The binder covers a patch of the target where two loops meet a helix, presenting aromatic rings, prolines and an acidic side chain, with an arginine farther along the helix. The target is a putative metal-sulfur cluster biosynthetic enzyme, or possibly one domain of it, from unclassified Candidatus Bathyarchaeota. The binder is a 119-residue nanobody. All structures and binding effects here are computed, not measured, and may be mistaken.

Target sequence: MVEVNGLSEVERELYERLKEVVDPEFGFSIVERGLIDEIEVKGDKAKIVYHLTVPFCPPVFALHIGREIKRKALSISGVKEVEVRVQGHIQEEEINKALKEGE

Starting binder: QVQLQESGGGLVQSGGSLRLSCAASRNIADMIRVGWYRQAPGNQRELVASIYNNDGTYYVDSVKGRFTISRDIAENTVYLQMNSLNPEDTAVYYCKGFEGLSDDIYAYWGKGTQVTVSS

Folding the sequences together gives this model.
Amino acid sequence: MVEVNGLSEVERELYERLKEVVDPEFGFSIVERGLIDEIEVKGDKAKIVYHLTVPFCPPVFALHIGREIKRKALSISGVKEVEVRVQGHIQEEEINKALKEGE
Amino acid sequence: QVQLQESGGGLVQSGGSLRLSCAASRNIADMIRVGWYRQAPGNQRELVASIYNNDGTYYVDSVKGRFTISRDIAENTVYLQMNSLNPEDTAVYYCKGFEGLSDDIYAYWGKGTQVTVSS
Repeated sequence: MVEVNGLSEVERELYERLKEVVDPEFGFSIVERGLIDEIEVKGDKAKIVYHLTVPFCPPVFALHIGREIKRKALSISGVKEVEVRVQGHIQEEEINKALKEGE
Repeated sequence: QVQLQESGGGLVQSGGSLRLSCAASRNIADMIRVGWYRQAPGNQRELVASIYNNDGTYYVDSVKGRFTISRDIAENTVYLQMNSLNPEDTAVYYCKGFEGLSDDIYAYWGKGTQVTVSS
């Protein structure tokens, strides 16, 4: 879970933007449900790590969320490259490979 | 396009049991997830339980140990067995189906069935 008080200004802007990403299974914000584990912005590169409420759900749900996270991060001024990773999912390697290929 | 029809609701005494059914107009084997949700008056609709196409299940804490979600592909139906009911379980219960097509997720709701648990 990300500690908001430790974020830089650009990381805080990203955190606020990620509140707009909704979990399609549960219908709530992924930020409000504590699903974001890491946010880091260095220069023009952002890294976001997240998990899911259900670690064995079909990969399409994880991919949907990860791709939405990537879209929101790319909307931040100055961010040109985004790495999005899921952790704790039983198929995380497959999902993370797909998220990287969609870059 | 997919039609979902819930049934099995009704009035039951506290401590009693009900079994809800969600019949689908298409093969439920093609659904990546079916979930049961409920909505009490004045509240938002909330997830109760889910079953996935790999037969994995998920339950919210308030129903764990009391409710069981299952499916029967031959009958094209998803079930919610509800045991040890209490008045806080009173709500309209809805099933929601999810289909994944390429990179998109499509969802559709049933019409709901009323469950009323008297004290």

Numbering is sequential along each chain and follows no antibody scheme. Each mutant is compared with the parent, the best design up to that point.

## Mutant 1: N54T, F98V

The N54T/F98V mutant is predicted to underperform the parent. In the parent, N54 in CDR2 hydrogen-bonds to the backbone of target F56, and F98 in CDR3 rests against target P24, E25 and F61. The mutant has no reliable pose. Both replacements are shorter and may fall short of these partners.

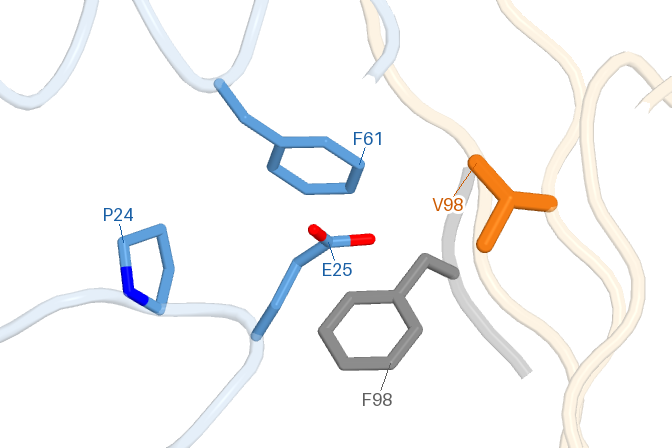
F98V near target P24, E25 and F61, with the old side chain in gray, the new one in orange and target residues in blue. Each close-up shows one of several predicted models, with close polar atoms joined by dashes; some don't hold up in repeat predictions, and the text doesn't count them.

## Mutant 2: Y52I, T57V

Should the binder carry Y52I and T57V, its predicted affinity falls. In CDR2, Y52 hydrogen-bonds to target E25 and lies against target V54, F56, C57 and P58, whereas binder T57 only grazes target F56. No dependable pose emerges. Isoleucine lacks both ring and hydroxyl, making Y52I the likelier cause.

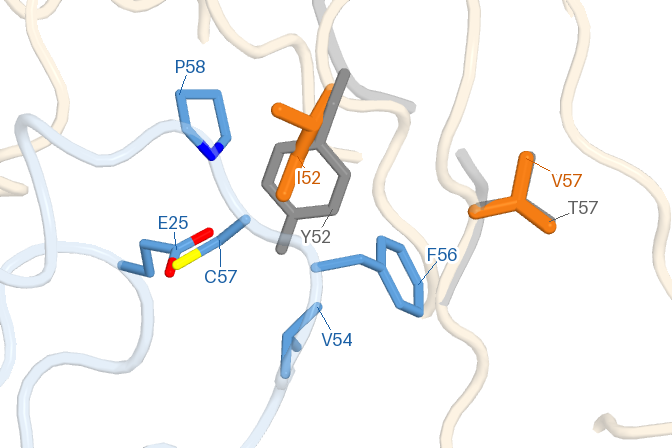
Y52I and T57V, overlaid on the parent's pose, near target E25, V54, F56, C57 and P58.

## Mutant 3: Y52F, Y58W

The Y52F/Y58W mutant is expected to bind worse. Phenylalanine cannot keep the hydrogen bond from binder Y52 to target E25, and tryptophan enlarges a CDR2 ring that sits against target F26, T53 and V54. The pose becomes uncertain, and either substitution could be responsible.

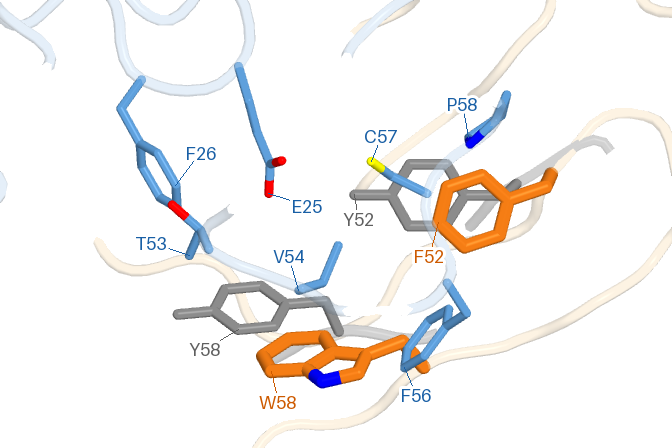
Y52F and Y58W near target E25, F26, T53, V54, F56, C57 and P58.

## Mutant 4: G100D, I105L

With G100D and I105L, the binder outperforms the parent in the prediction. In CDR3, G100 has no consistent contact, but D100 meets target V60. L105 keeps the isoleucine's contacts with target V60, F61 and H64 and adds P24. This wider coverage may outweigh two losses: the contact of binder F98 with target E25, and the salt bridge from binder D103 to target R67. Both substitutions are carried forward.

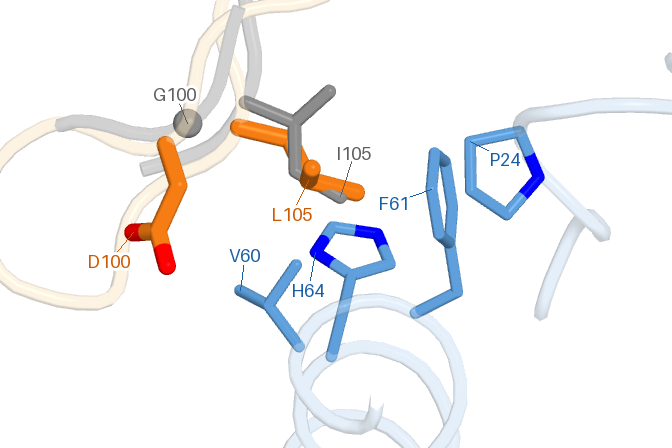
I105L and G100D near target P24, V60, F61 and H64.

## Mutant 5: I32Y, Y58Q

If the binder takes I32Y and Y58Q, its computed affinity drops sharply. In the parent, I32 in CDR1 touches target P58 and F61, and binder Y58 covers target F26, T53 and V54. The mutant cannot be placed with confidence. Crowding by the new tyrosine, loss of the old ring, or both could account for this.

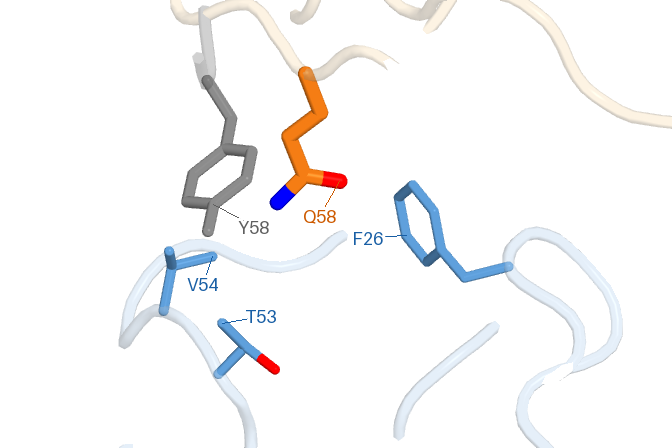
Y58Q near target F26, T53 and V54.

## Mutant 6: N54G

The N54G mutant is predicted to bind about as well as the parent. Binder N54 only brushes target F56 in this parent, and glycine makes no lasting contact, so the side chain appears dispensable here. The parent is retained.

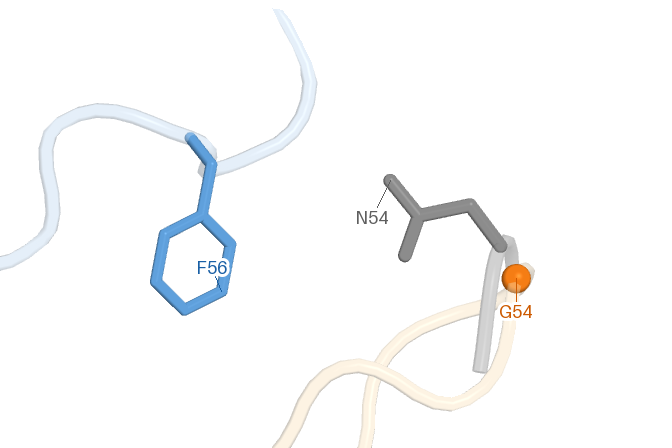
N54G near target F56.

## Mutant 7: Y52W, D100L

The Y52W/D100L pair falls far below the parent in predicted binding. Binder Y52 bonds to target E25 and fits along the target loop from V54 to P58, while binder D100 touches target V60. No reliable pose remains. Tryptophan lacks the hydroxyl and may be too large for this site, although D100L could contribute.

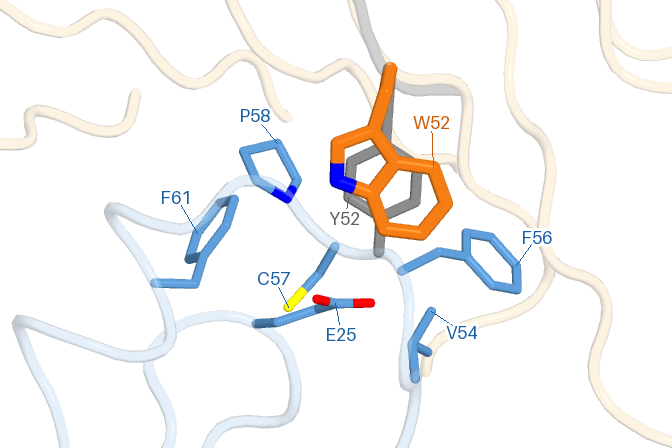
Y52W near target E25, V54, F56, C57, P58 and F61.

## Mutant 8: G56K, F98G

Should the binder carry G56K and F98G, its expected affinity falls steeply. Binder G56 in CDR2 scarcely meets target F56, but binder F98 presses against target P24 and F61. The mutant's placement is unresolved. Removing the ring plausibly leaves a hole in the interface, though the lysine's effect is not isolated.

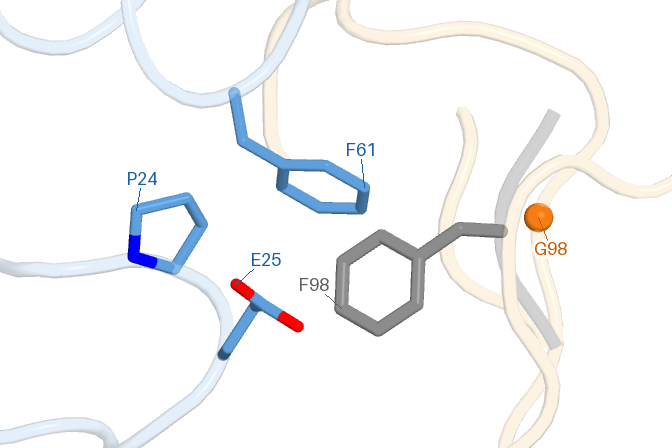
F98G, overlaid on the parent's pose, near target P24, E25 and F61.

## Mutant 9: R33S

The R33S mutant is predicted to bind far better. In CDR1, R33 forms a salt bridge with target E25 and touches target F61; serine keeps only the F61 contact. Meanwhile, binder N54 regains its hydrogen bond to the backbone of target F56, and binder F98 again reaches target E25. The bulky arginine may have hindered close seating, at a cost greater than its salt bridge repaid. R33S is carried forward.

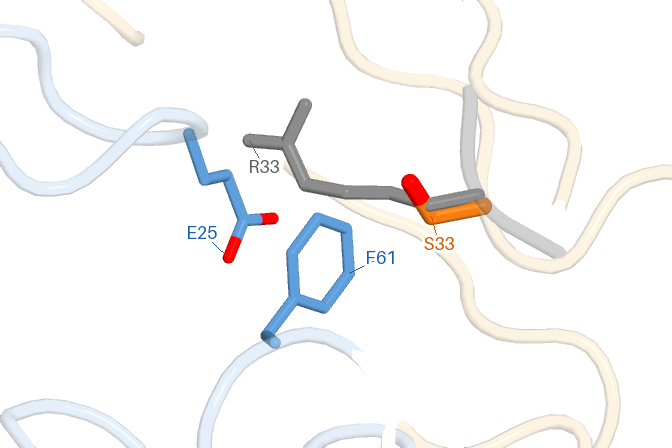
R33S near target E25 and F61.

## Mutant 10: I32M, S33A

Together, I32M and S33A roughly match the parent in the prediction. Binder I32 contacts target P58, V60 and F61, and methionine retains the first two. Alanine meets target F61 as serine does, suggesting that small size matters more than a hydroxyl at binder position 33. Neither substitution is kept.

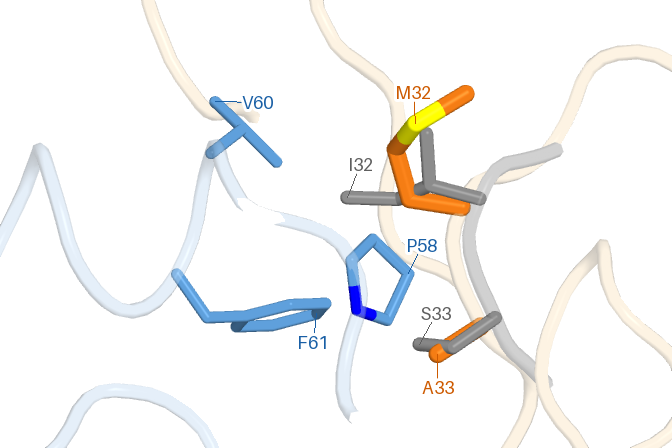
I32M and S33A near target P58, V60 and F61.

## Mutant 11: Y58E, D103S

If the binder takes Y58E and D103S, its modelled affinity falls. Binder E58 still touches target F26 and V54 and hydrogen-bonds to target T53, but it brings a negative charge close to target E25. In CDR3, S103 makes a backbone hydrogen bond with target R67, which D103 only grazes. Binder Y52 loses target V54, and binder K96 loses its bond to the backbone of target P24. Repulsion and loss of the ring probably outweigh the new bonds.

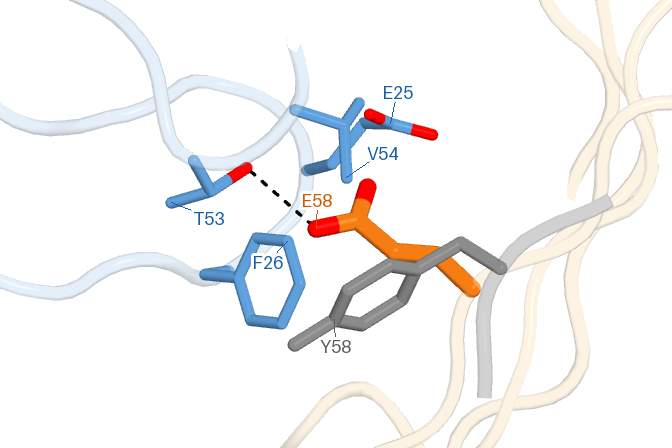
Y58E near target E25, F26, T53 and V54.

## Mutant 12: G56F, Y58S

The G56F/Y58S mutant is expected to bind worse. The new phenylalanine rests on target F56, which glycine hardly touches. Serine, however, only skims target F26 and V54, where binder Y58 covers both along with target T53. The added contact apparently cannot replace that coverage.

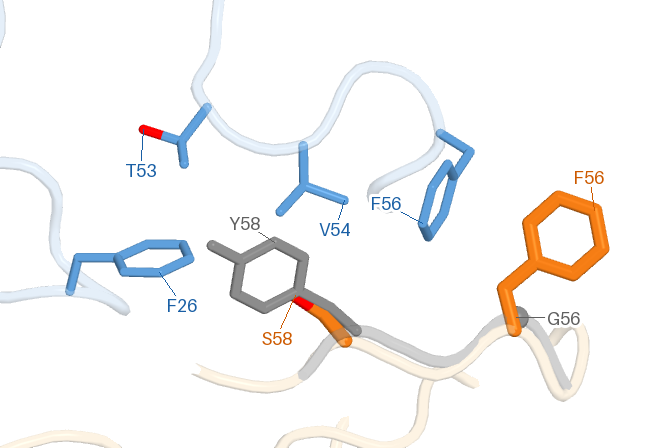
Y58S and G56F near target F26, T53, V54 and F56.

## Mutant 13: N54F, T57V

With N54F and T57V, predicted binding is about level with the parent. Binder position 54 trades its hydrogen bond to the backbone of target F56 for nonpolar contact with target F56 and P58, apparently an even exchange. Binder V57, like the threonine, only brushes target F56. The parent stays.

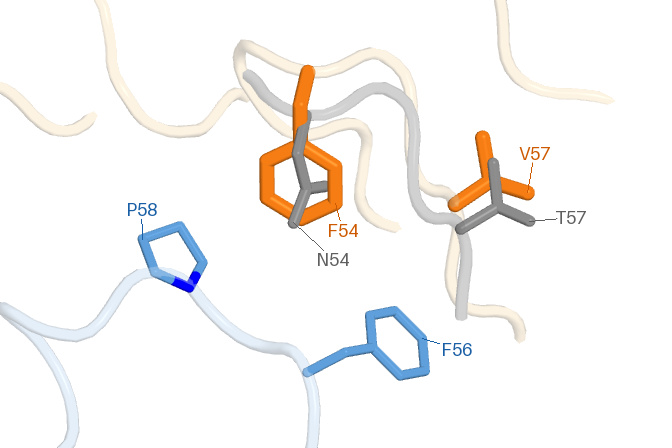
N54F and T57V near target F56 and P58.

## Mutant 14: D104T

Should the binder carry D104T, its predicted affinity holds roughly steady. D104 in CDR3 has no persistent contact, and threonine only just reaches target V60, consistent with a peripheral position. The substitution is not kept.

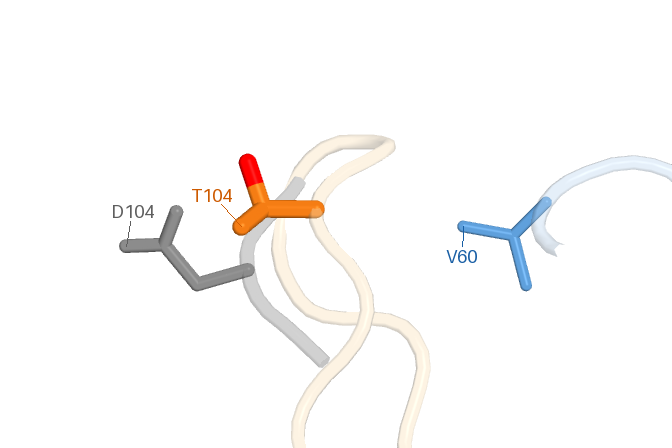
D104T near target V60.

## Mutant 15: S102Y

The S102Y mutant is computed to bind about the same. Neither side chain at this CDR3 position makes steady contact with the target, so the added ring seems to find no partner. The parent is unchanged.

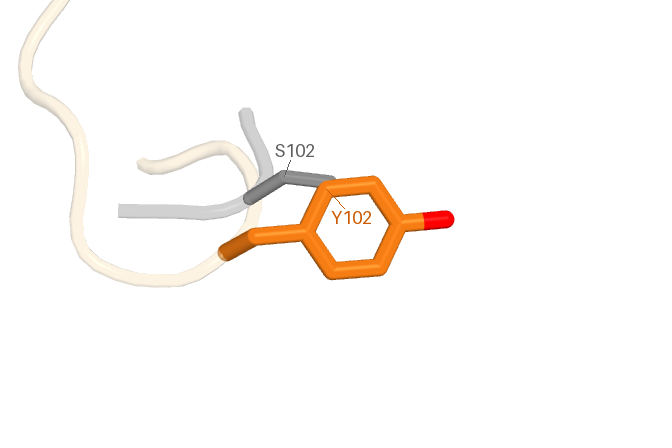
S102Y, with no target residue close enough to be drawn.

## Mutant 16: I32V, N53D

The I32V/N53D pair outperforms the parent in the prediction. Binder V32 keeps target P58 but gives up the isoleucine's contacts with target V60 and F61. In CDR2, D53 grazes target P58 just as N53 does. These contacts do not explain the gain, and neither substitution can be credited alone. Both are carried forward.

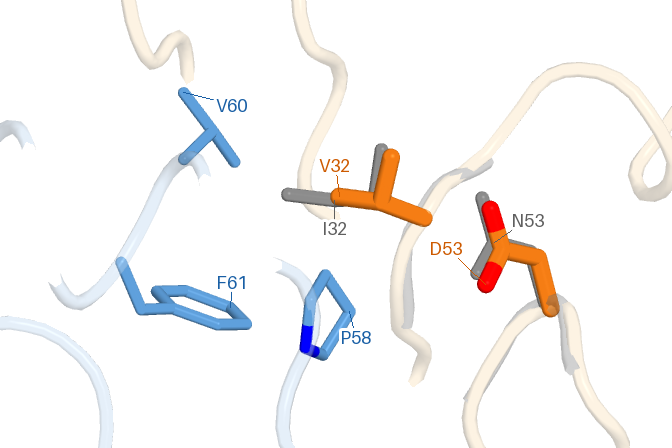
I32V and N53D near target P58, V60 and F61.

## Mutant 17: V32S, S50F

If the binder takes V32S and S50F, its expected affinity drops sharply. In the parent, binder V32 touches target P58, and S50 in CDR2 hydrogen-bonds to target E25. The mutant has no dependable pose. Phenylalanine cannot make that bond and may crowd the glutamate, while the new serine offers the proline less nonpolar surface.

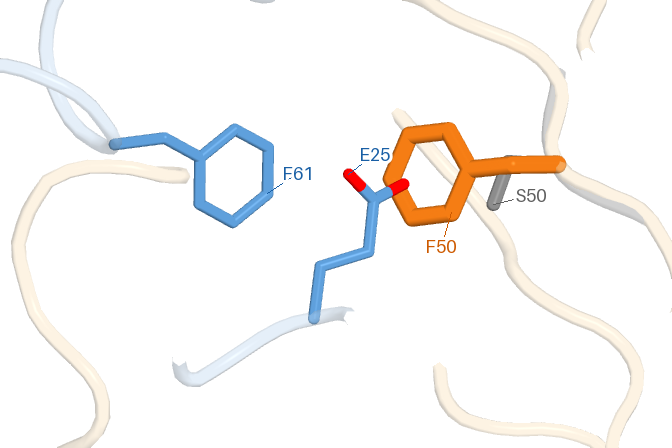
S50F, overlaid on the parent's pose, near target E25 and F61.

## Mutant 18: S50D, L105V

The S50D/L105V mutant is predicted to bind far worse. It adopts a different pose, in which binder D50 touches target P59 and hydrogen-bonds to target Q91, replacing the serine's bond to target E25. Binder V105 retains the leucine's partners, target P24, V60, F61 and H64. Repulsion between the aspartate and target E25 is a plausible cause of the shift.

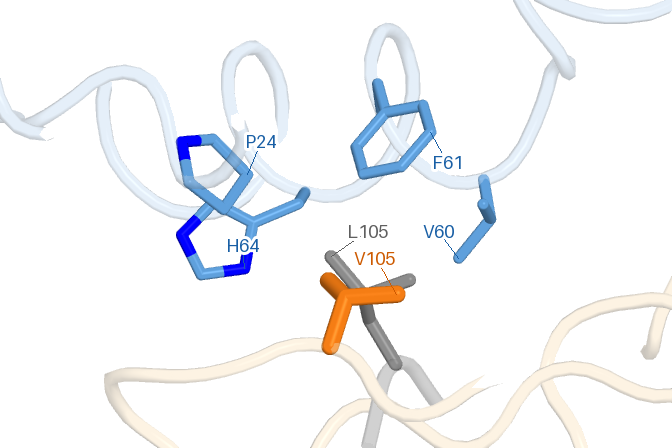
L105V near target P24, V60, F61 and H64.

## Mutant 19: F98N, L105I

With F98N and L105I, the binder underperforms the parent in the prediction. Binder N98 keeps target F61 but loses the ring's contacts with target P24 and E25. Binder I105 meets the same four residues as leucine, and binder V32 gains target F61. The missing ring is the likelier cause, though the two effects are not separated.

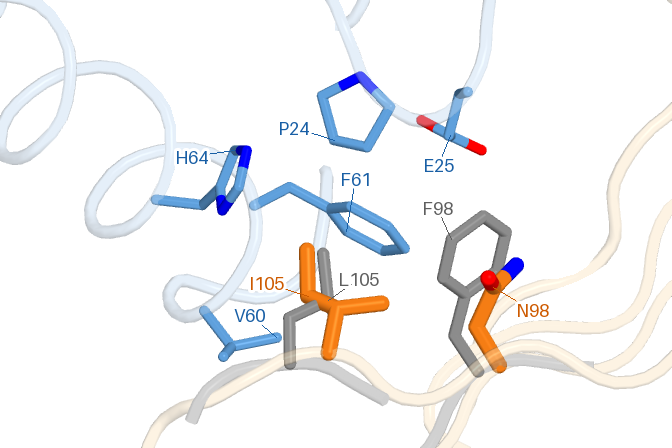
L105I and F98N near target P24, E25, V60, F61 and H64.

## The best design and what the target favors

The best design is mutant 16, which carries I32V, R33S, N53D, G100D and I105L. It is predicted to bind far better than the starting nanobody, and its modelled interface is confident.

Final binder: QVQLQESGGGLVQSGGSLRLSCAASRNIADMVSVGWYRQAPGNQRELVASIYDNDGTYYVDSVKGRFTISRDIAENTVYLQMNSLNPEDTAVYYCKGFEDLSDDLYAYWGKGTQVTVSS

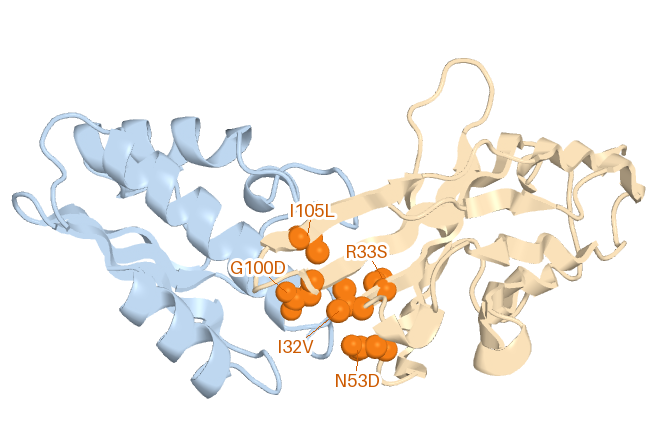
The final complex, with the target in pale blue, the binder in pale orange and side chains that differ from the start as orange spheres.

The predictions favor neutral hydrogen-bond donors around target E25. Binder S50 and Y52 bond to it, framework Y37 bonds to its backbone, and binder K96 bonds to the backbone of neighboring target P24. Binder position 33 is best kept small, even at the cost of a salt bridge.

They also favor three aromatic residues on the binder: Y52 along the target loop from V54 to P58, Y58 beside framework L47 on target F26, and F98 against target P24, E25 and F61. Every mutant that replaces one of these fares worse, although each carries a second substitution. Aliphatic side chains complete the interface, with binder V32 on target P58 and binder L105 on target P24, V60, F61 and H64. Binder D100 and D103 line the target helix, while binder positions 54, 57, 102 and 104 appear tolerant of change.

On these predictions, a design should avoid arginine at binder position 33, bulk at position 50, acidic side chains near target E25 at binder positions 50 and 58, and loss of the three aromatic rings.